# Fitting a Binder to a Duganella Phage Tail Assembly Protein

A surface that mixes hydrocarbon with charge poses two chemical problems at once. A binder must cover the nonpolar groups closely, and it must offer a partner to each polar group that it takes out of water. The site considered here, on a phage tail assembly protein from an unclassified Duganella, was such a surface, made of helices and loops bearing aliphatic, amide and charged side chains.

Target sequence, possibly one domain of the protein: MEFSSTKILPIGFTHNGQKITQVTARPVKVRHSIEAVEELGANVSQARLQIGIEARQVRFEGVPEEEYKIDMLLNLADADYAVVVAAIDEAEKKQKAPKPA

Starting binder, a minibinder of 92 residues: SKEEERAKRVAKKALKKVKKKIKKDPKIKKAAEKKKKLIVWFPVTIEDDGDDYFVLFAVWVYDDGKIVLFAIVKEIGGGRTKVFQFKFTLDD

Predicted starting complex, target first:
Amino acid sequence: MEFSSTKILPIGFTHNGQKITQVTARPVKVRHSIEAVEELGANVSQARLQIGIEARQVRFEGVPEEEYKIDMLLNLADADYAVVVAAIDEAEKKQKAPKPA
Amino acid sequence: SKEEERAKRVAKKALKKVKKKIKKDPKIKKAAEKKKKLIVWFPVTIEDDGDDYFVLFAVWVYDDGKIVLFAIVKEIGGGRTKVFQFKFTLDD
């Protein structure tokens, strides 16, 4: 079963003339960490690496895969980024949710 | 921060567990001798004070023969886990 969380961005952004307001997050995988390090290199800050990993965990509804760029997270308003983090948090919790007692 | 300090302690524990394996890795040794770029990954699971952590070591061999280790530390369990990065060397 795939674990995901979808949330609405309070501010959103414009991509190709369309207002983008929906983000879907999935739990982190080892490949996300490996790909981020190999793309960004050894000399990036911890914050830049964190966002590089998070960018691989999320997608925006209305942004085609081939047009998606890591800079889209870097360019978010703070309020929108907080929602992205919340979506990741919820997806991670779904994957790790305990069985009913 | 306390989280960063704990993550660094976890990374040091993980390094002790994997250091011999990294030193013996023939691909790393060959790349360093040939001064060729290489990244080799060593995953480690570590327990710290009742919590489990996943540590990824990126062993980065540079084209001047230097070897640098980057540890990416994640707690297993709970919601979103902050990612911590630390640099180490195998020795001096």

All structures were models, and computation alone decided whether a mutation strengthened binding, weakened it or left it alone.

The starting binder faced the target with a four-stranded sheet. Binder W41, F54, L56, W60, F70 and I72 met target residues from V30 to L49, and binder K74 touched target V28. Binder R80, in a loop, paired with target E54, while V83 and Q85 on the binder's fourth strand made hydrogen bonds in the stretch from target V44 to Q50. Each round began from the best design so far and was compared with it.

## The loop and the face of the sheet

Round 1 made the mutation G79->K, and predicted affinity fell. Binder G79 lay in a loop, just grazing target D89, E92, K93 and K96. The lysine variant could not be placed on the target with confidence, so its contacts were unknown. Glycine permits backbone angles that other residues resist, and the loop may have needed that freedom. The starting design was retained.

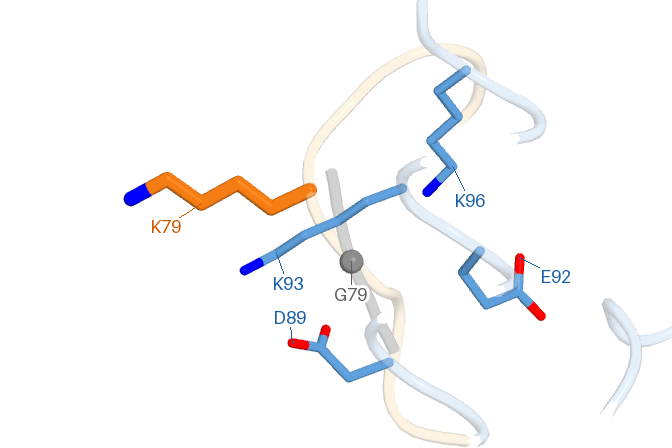
Binder G79->K near target D89, E92, K93 and K96, with the old side chain in gray, the new one in orange and target residues in blue. Here and below, any dashes link polar atoms that lie close in one sampled model; some don't hold up in repeat predictions, and the text doesn't count them.

In round 2, W60->F sent computed binding sharply up. On the binder's second strand, tryptophan had covered target V37, G41 and A42; phenylalanine kept V37 and G41 but exchanged A42 for V44. Binder F70 also shifted from A42 to V44, and binder I39 and A58 gained contact with V37, although W41 lost its hydrogen bond to target E38. The smaller ring probably let the sheet settle more closely against this nonpolar patch. F60 was carried forward.

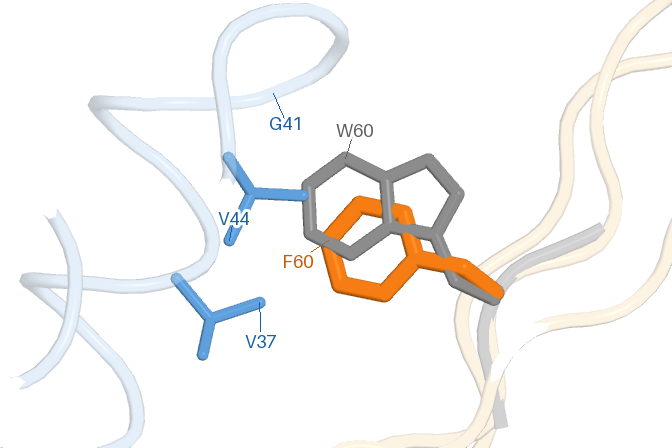
Binder W60->F with target V37, G41 and V44, the old binder superimposed on the new pose.

The same substitution on the first strand, W41->F in round 3, was disfavored by the calculation. Binder W41 rested against target I34 and V37, and phenylalanine kept both while adding E38, so lost contacts did not explain the result. The broader indole ring may simply have covered this part of the helix better. W41 stayed.

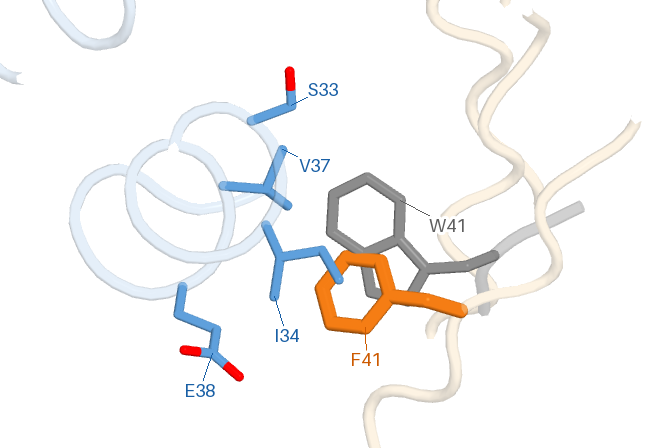
Binder W41->F beside target S33, I34, V37 and E38.

Round 4 combined Y62->A, F70->E and G78->R, and predicted binding was greatly reduced. Binder F70, on the third strand, had lain against target V44, S45, Q46 and L49. Binder Y62 had only brushed target A42 and V44, and G78 had been similarly marginal at E92 and K93. No reliable complex emerged. Placing a carboxylate against valine and leucine was a plausible cost, but the three mutations could not be separated, and none was kept.

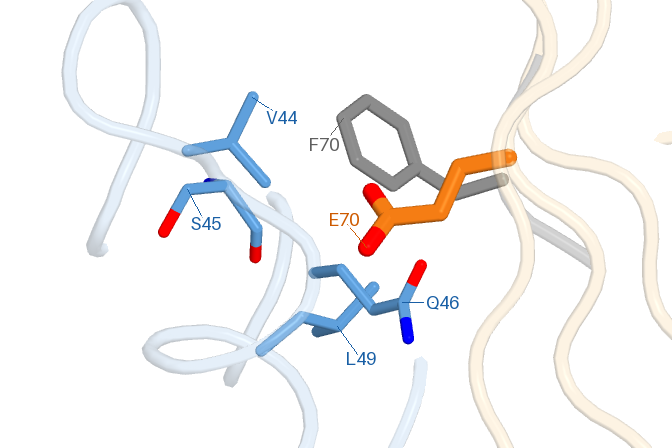
Binder F70->E with target V44, S45, Q46 and L49, the variant superimposed on the earlier design's pose.

## The first helix, the loop and the sheet's margins

With E5->A in round 5, predicted binding was essentially unchanged. The position lay in the binder's first helix, where neither residue made lasting contact with the target. Alanine suits a helix, but it offered nothing to the interface here, and E5 remained.

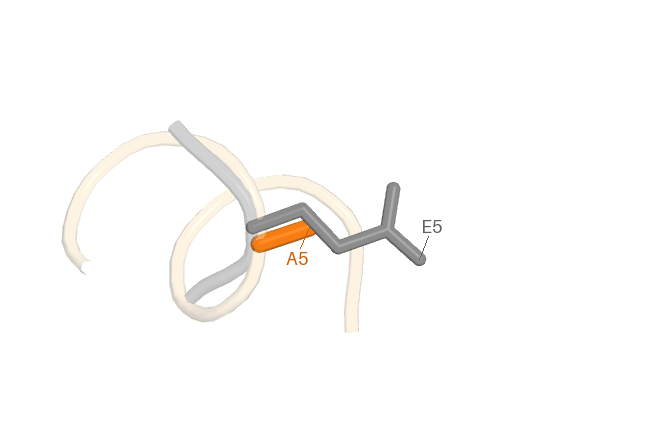
Binder E5->A, with no target residue near enough to be drawn.

Predicted affinity fell steeply in round 6, which introduced G78->D. In place of glycine's glancing contact with target E92 and K93, the model gave no dependable binding arrangement. Aspartate could have been repelled by E92, but arginine at this position had also been part of a disfavored variant. A need for glycine's small size or flexibility would fit both results. The glycine was retained.

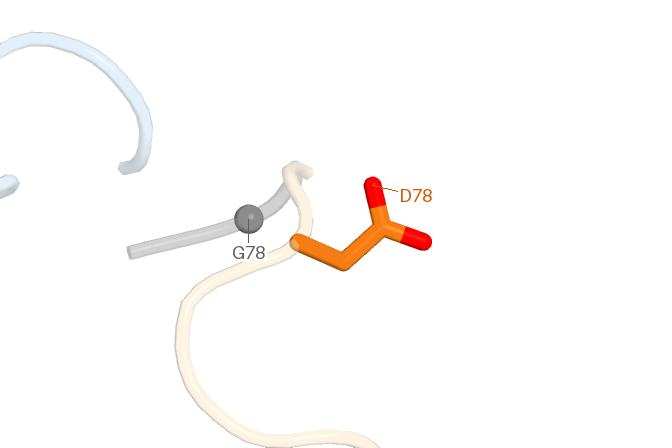
Binder G78->D, shown without target residues because none lies close enough.

Round 7 brought together F54->V, Y62->M and I76->Y, and computed binding went down. The two second-strand mutations gave up light contacts, those of binder F54 with target V30 and of Y62 with A42 and V44. In the loop, Y76 reached target K96, whereas isoleucine had made no persistent contact. Binder W41 recovered its hydrogen bond to E38, but I39 and A58 left target V37, and F60 moved from V44 to A42. The gains apparently did not repay the looser coverage of the valines, although no single mutation could be blamed. All three were discarded.

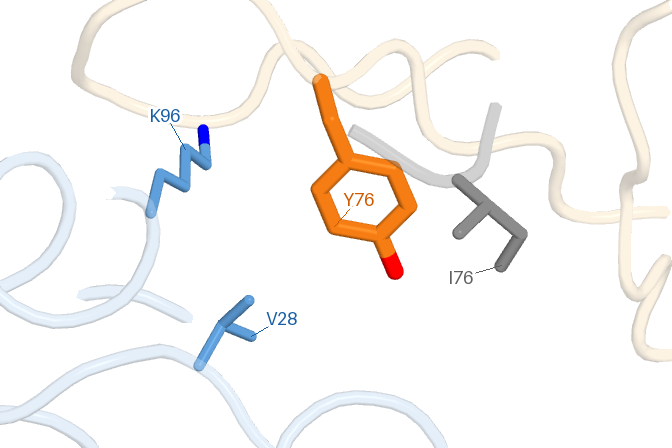
Binder I76->Y with target V28 and K96, the old binder superimposed on the new pose.

The mutation R80->Q in round 8 was strongly disfavored by the calculation. Binder R80 had formed a salt bridge with target E54, lain along V85, I88 and D89, and made a backbone hydrogen bond to D89. Glutamine managed only a hydrogen bond to E54. Farther away, binder F60 and F70 lost some contacts as F60 and Y62 gained others at target A42. Arginine probably suited this site because it supplied both a positive charge and a long chain to lay against nonpolar residues. It was kept.

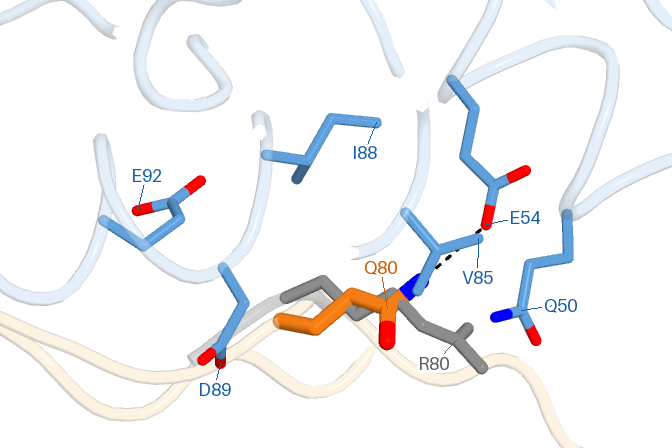
Binder R80->Q among target Q50, E54, V85, I88, D89 and E92.

At the next position, T81->A in round 9 improved predicted binding. Both residues made a backbone hydrogen bond to target Q50, an interaction that did not require the threonine side chain. Binder K74 gained contact with target E92, while A58 lost V37 and I72 lost S33. Removing the branched side chain may have eased the loop's fit, but the contacts gave no clear explanation. The variant became the best design so far.

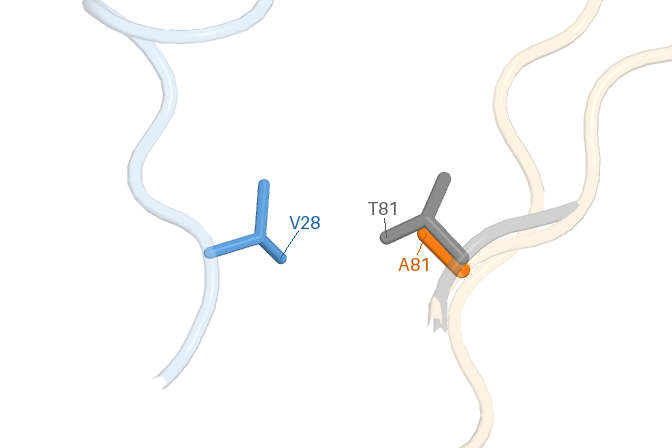
Binder T81->A, with target V28 drawn nearby.

## The strands facing target V37 to L49

Round 10 made W41->V, F60->M and Q85->H, and computed binding dropped a long way. Before the change, binder W41 had covered target I34 and V37, F60 had covered V37 and V44, and Q85 had made a backbone hydrogen bond to Q46. Afterwards the binder's position was too uncertain to interpret. Removing two aromatic rings could have left the nonpolar patch poorly filled, though histidine might also have contributed. The set was dropped.

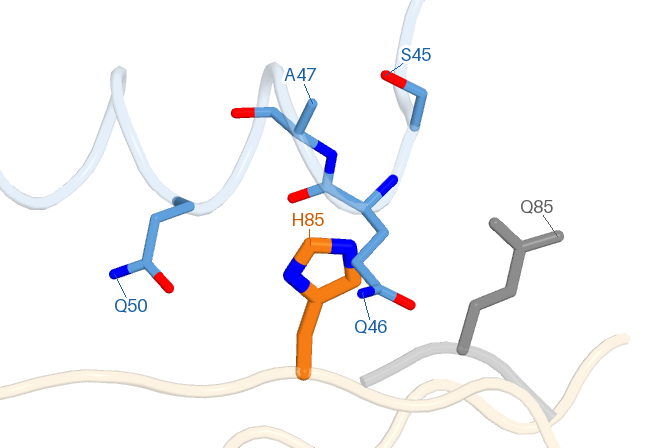
Binder Q85->H with target S45, Q46, A47 and Q50, the variant superimposed on the earlier design's pose.

Predicted affinity also fell far with A32->V, K66->E and F70->K in round 11. Binder positions 32 and 66 stayed clear of the target before and after. K70 made a hydrogen bond to the backbone of target V44 and still touched L49, but lacked the ring's packing against V44, S45 and Q46. Binder I39, F60 and I72 lost nonpolar contacts, while F60 and Y62 shifted toward target A42. Position 70 was the likeliest cause, although the other mutations could have affected the binder's fold. None was carried forward.

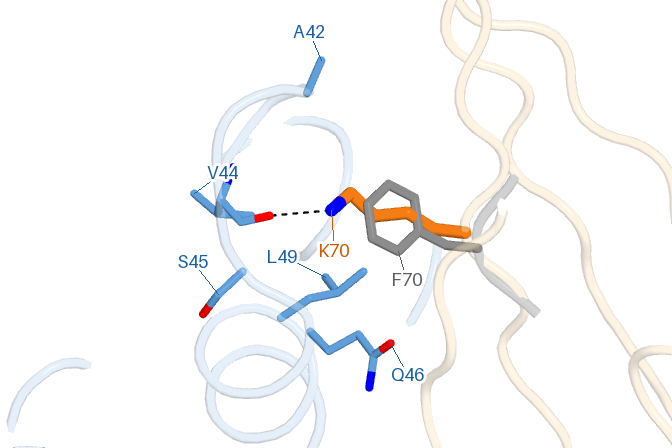
Binder F70->K beside target A42, V44, S45, Q46 and L49.

Round 12 introduced L56->F, F60->E and F70->Y, which together greatly reduced predicted binding. Binder F56 made firmer contact than leucine had, reaching target V30 and I34. Y70 kept V44 and L49 and added a hydrogen bond to the V44 backbone, but lost S45 and Q46. E60 retained only V37, and binder I72 and V83 lost L49 and Q46, respectively. The cost of stripping water from a glutamate beside valine may have outweighed any gains, but no mutation was isolated. The best design so far stood.

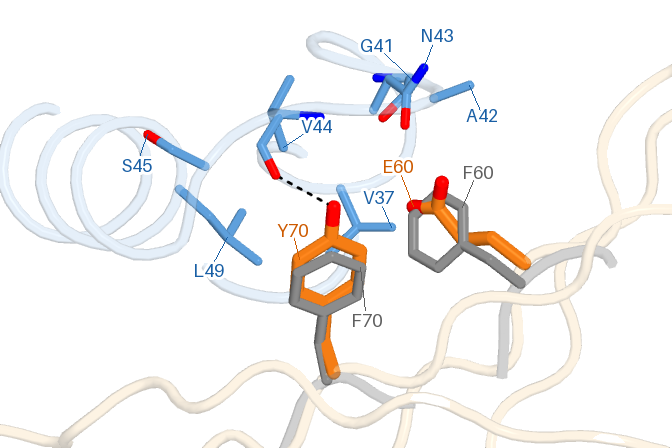
Binder F70->Y and F60->E with target V37, G41, A42, N43, V44, S45 and L49.

In round 13, Y62->Q, Q85->K and D91->N were made together, and predicted affinity rose. Binder Y62 had merely skimmed target V44, whereas Q62 rested against A42 and formed a hydrogen bond with N43. K85 preserved the backbone hydrogen bond to Q46 and added bonds to the backbones of A42 and V44. Position 91 remained off the interface. Binder A58 regained V37 and F60 moved from V44 to G41 and A42, while I39 and F70 lost V37 and S45, respectively.

A loop exposes backbone carbonyls that welcome donors such as lysine, so better hydrogen bonding to this target loop was a reasonable explanation. The credit belonged to the set as a whole, and all three mutations were carried forward.

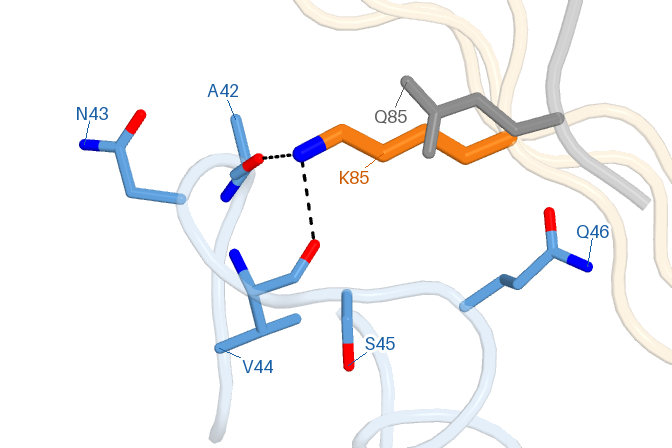
Binder Q85->K with target A42, N43, V44, S45 and Q46.

Computed binding went down with F70->L in round 14. Binder F70 now touched target A42, V44 and L49; leucine kept L49 and found V37 but lost the two loop residues. Binder Q62 lost its hydrogen bond to N43, and A58 and V68 also lost contacts, although K85 gained one with Q46. Nonpolar character alone was apparently insufficient, and the ring seemed better shaped to span the target's loop and helix. F70 stayed.

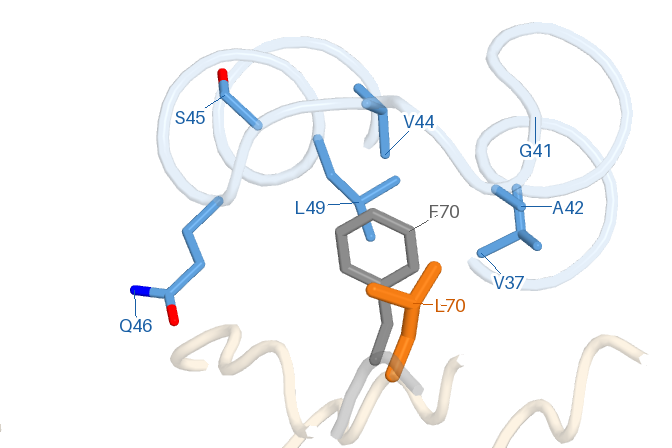
Binder F70->L among target V37, G41, A42, V44, S45, Q46 and L49.

## The first helix, the fourth strand and the second strand

Round 15, E4->D, left predicted binding about where it was. The mutation shortened an acidic side chain in the binder's first helix without altering its charge, and neither version engaged the target consistently. E4 was retained.

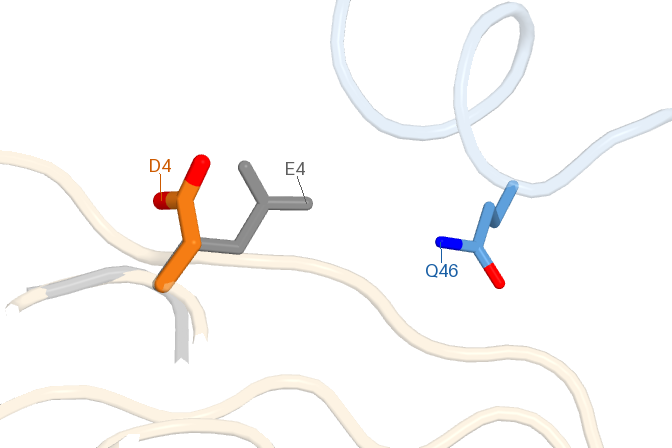
Binder E4->D, with target Q46 drawn.

The calculation strongly disfavored K85->N in round 16. Asparagine kept the backbone hydrogen bond to target Q46 but lost lysine's bonds to the backbones of A42 and V44. Binder V68 and V83 also lost contact with A42 and Q46, respectively. The short, neutral side chain probably could not reach across to hold the target's loop. K85 remained in place.

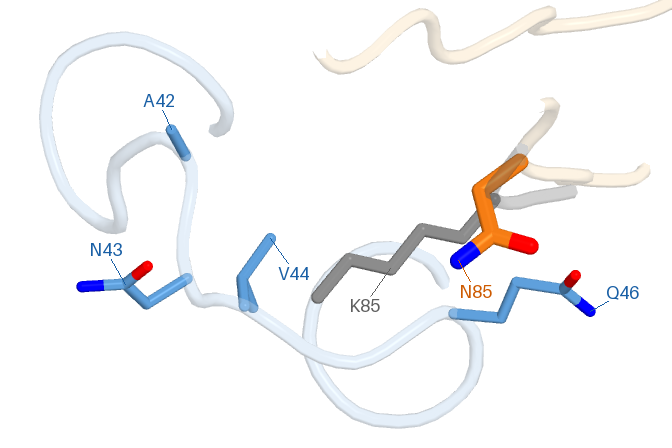
Binder K85->N beside target A42, N43, V44 and Q46.

In round 17, A58->H lowered predicted affinity by a wide margin. Binder A58, on the second strand, had touched only target V37. Histidine reached S33 and I34 as well, but binder W41 lost its own contact with V37. The larger, more polar ring seemed to crowd a space that a methyl group filled adequately, so touching more of the target did not mean a better fit. The mutation was not kept.

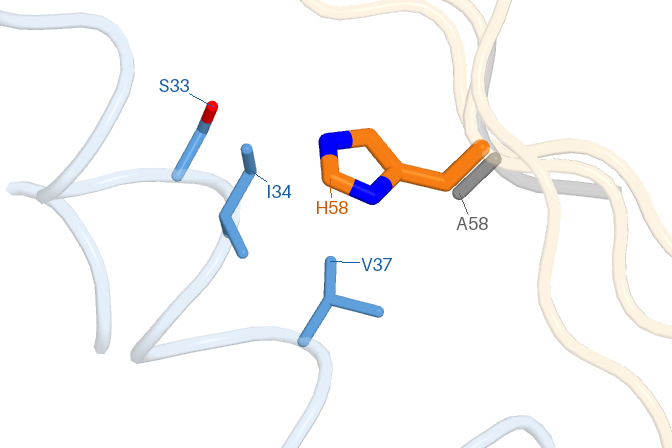
Binder A58->H with target S33, I34 and V37.

## The interface as a whole

The best design overall came from round 13 and carried W60->F, Y62->Q, T81->A, Q85->K and D91->N. Its predicted binding was far better than that of the starting design, and its interface was modelled with confidence.

Final sequence: SKEEERAKRVAKKALKKVKKKIKKDPKIKKAAEKKKKLIVWFPVTIEDDGDDYFVLFAVFVQDDGKIVLFAIVKEIGGGRAKVFKFKFTLND

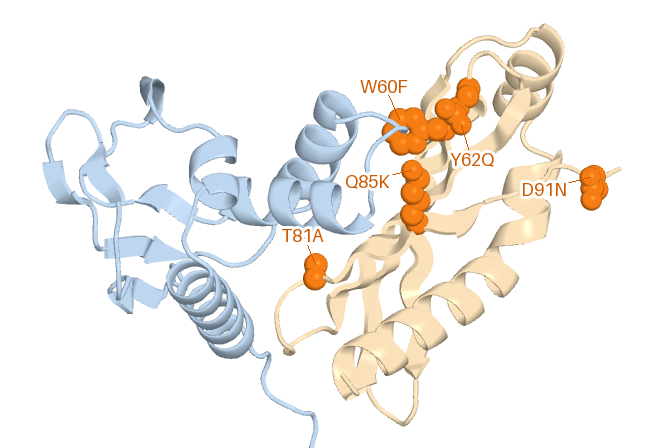
The whole final complex, with the target in pale blue, the binder in pale orange and side chains that differ from the start as orange spheres.

The predictions favored a closely fitted nonpolar face against target I34, V37, the G41 to V44 loop and L49. On the binder, this meant tryptophan at 41, a small alanine at 58 and phenylalanines at 60 and 70. V68, I72, K74 and V83 supplied further contacts but were never varied.

Around that face, the calculations favored long, positively charged side chains: binder R80 to pair with target E54 and lie along V85 and I88, and binder K85 to reach the backbones of A42 and V44. Alanine was preferred to threonine at 81, where the backbone bonded to target Q50. Glutamine at 62 offered a partner to target N43, though it was favored only as part of a set.

The changes to avoid, according to the predictions, were added bulk at binder 58 or 60, smaller side chains at 41 or 70, short neutral replacements at 80 or 85, and charged residues in place of G78 or G79. Charges at 60 and 70 appeared only in strongly disfavored combinations, and the mutations in the binder's first helix made no appreciable difference.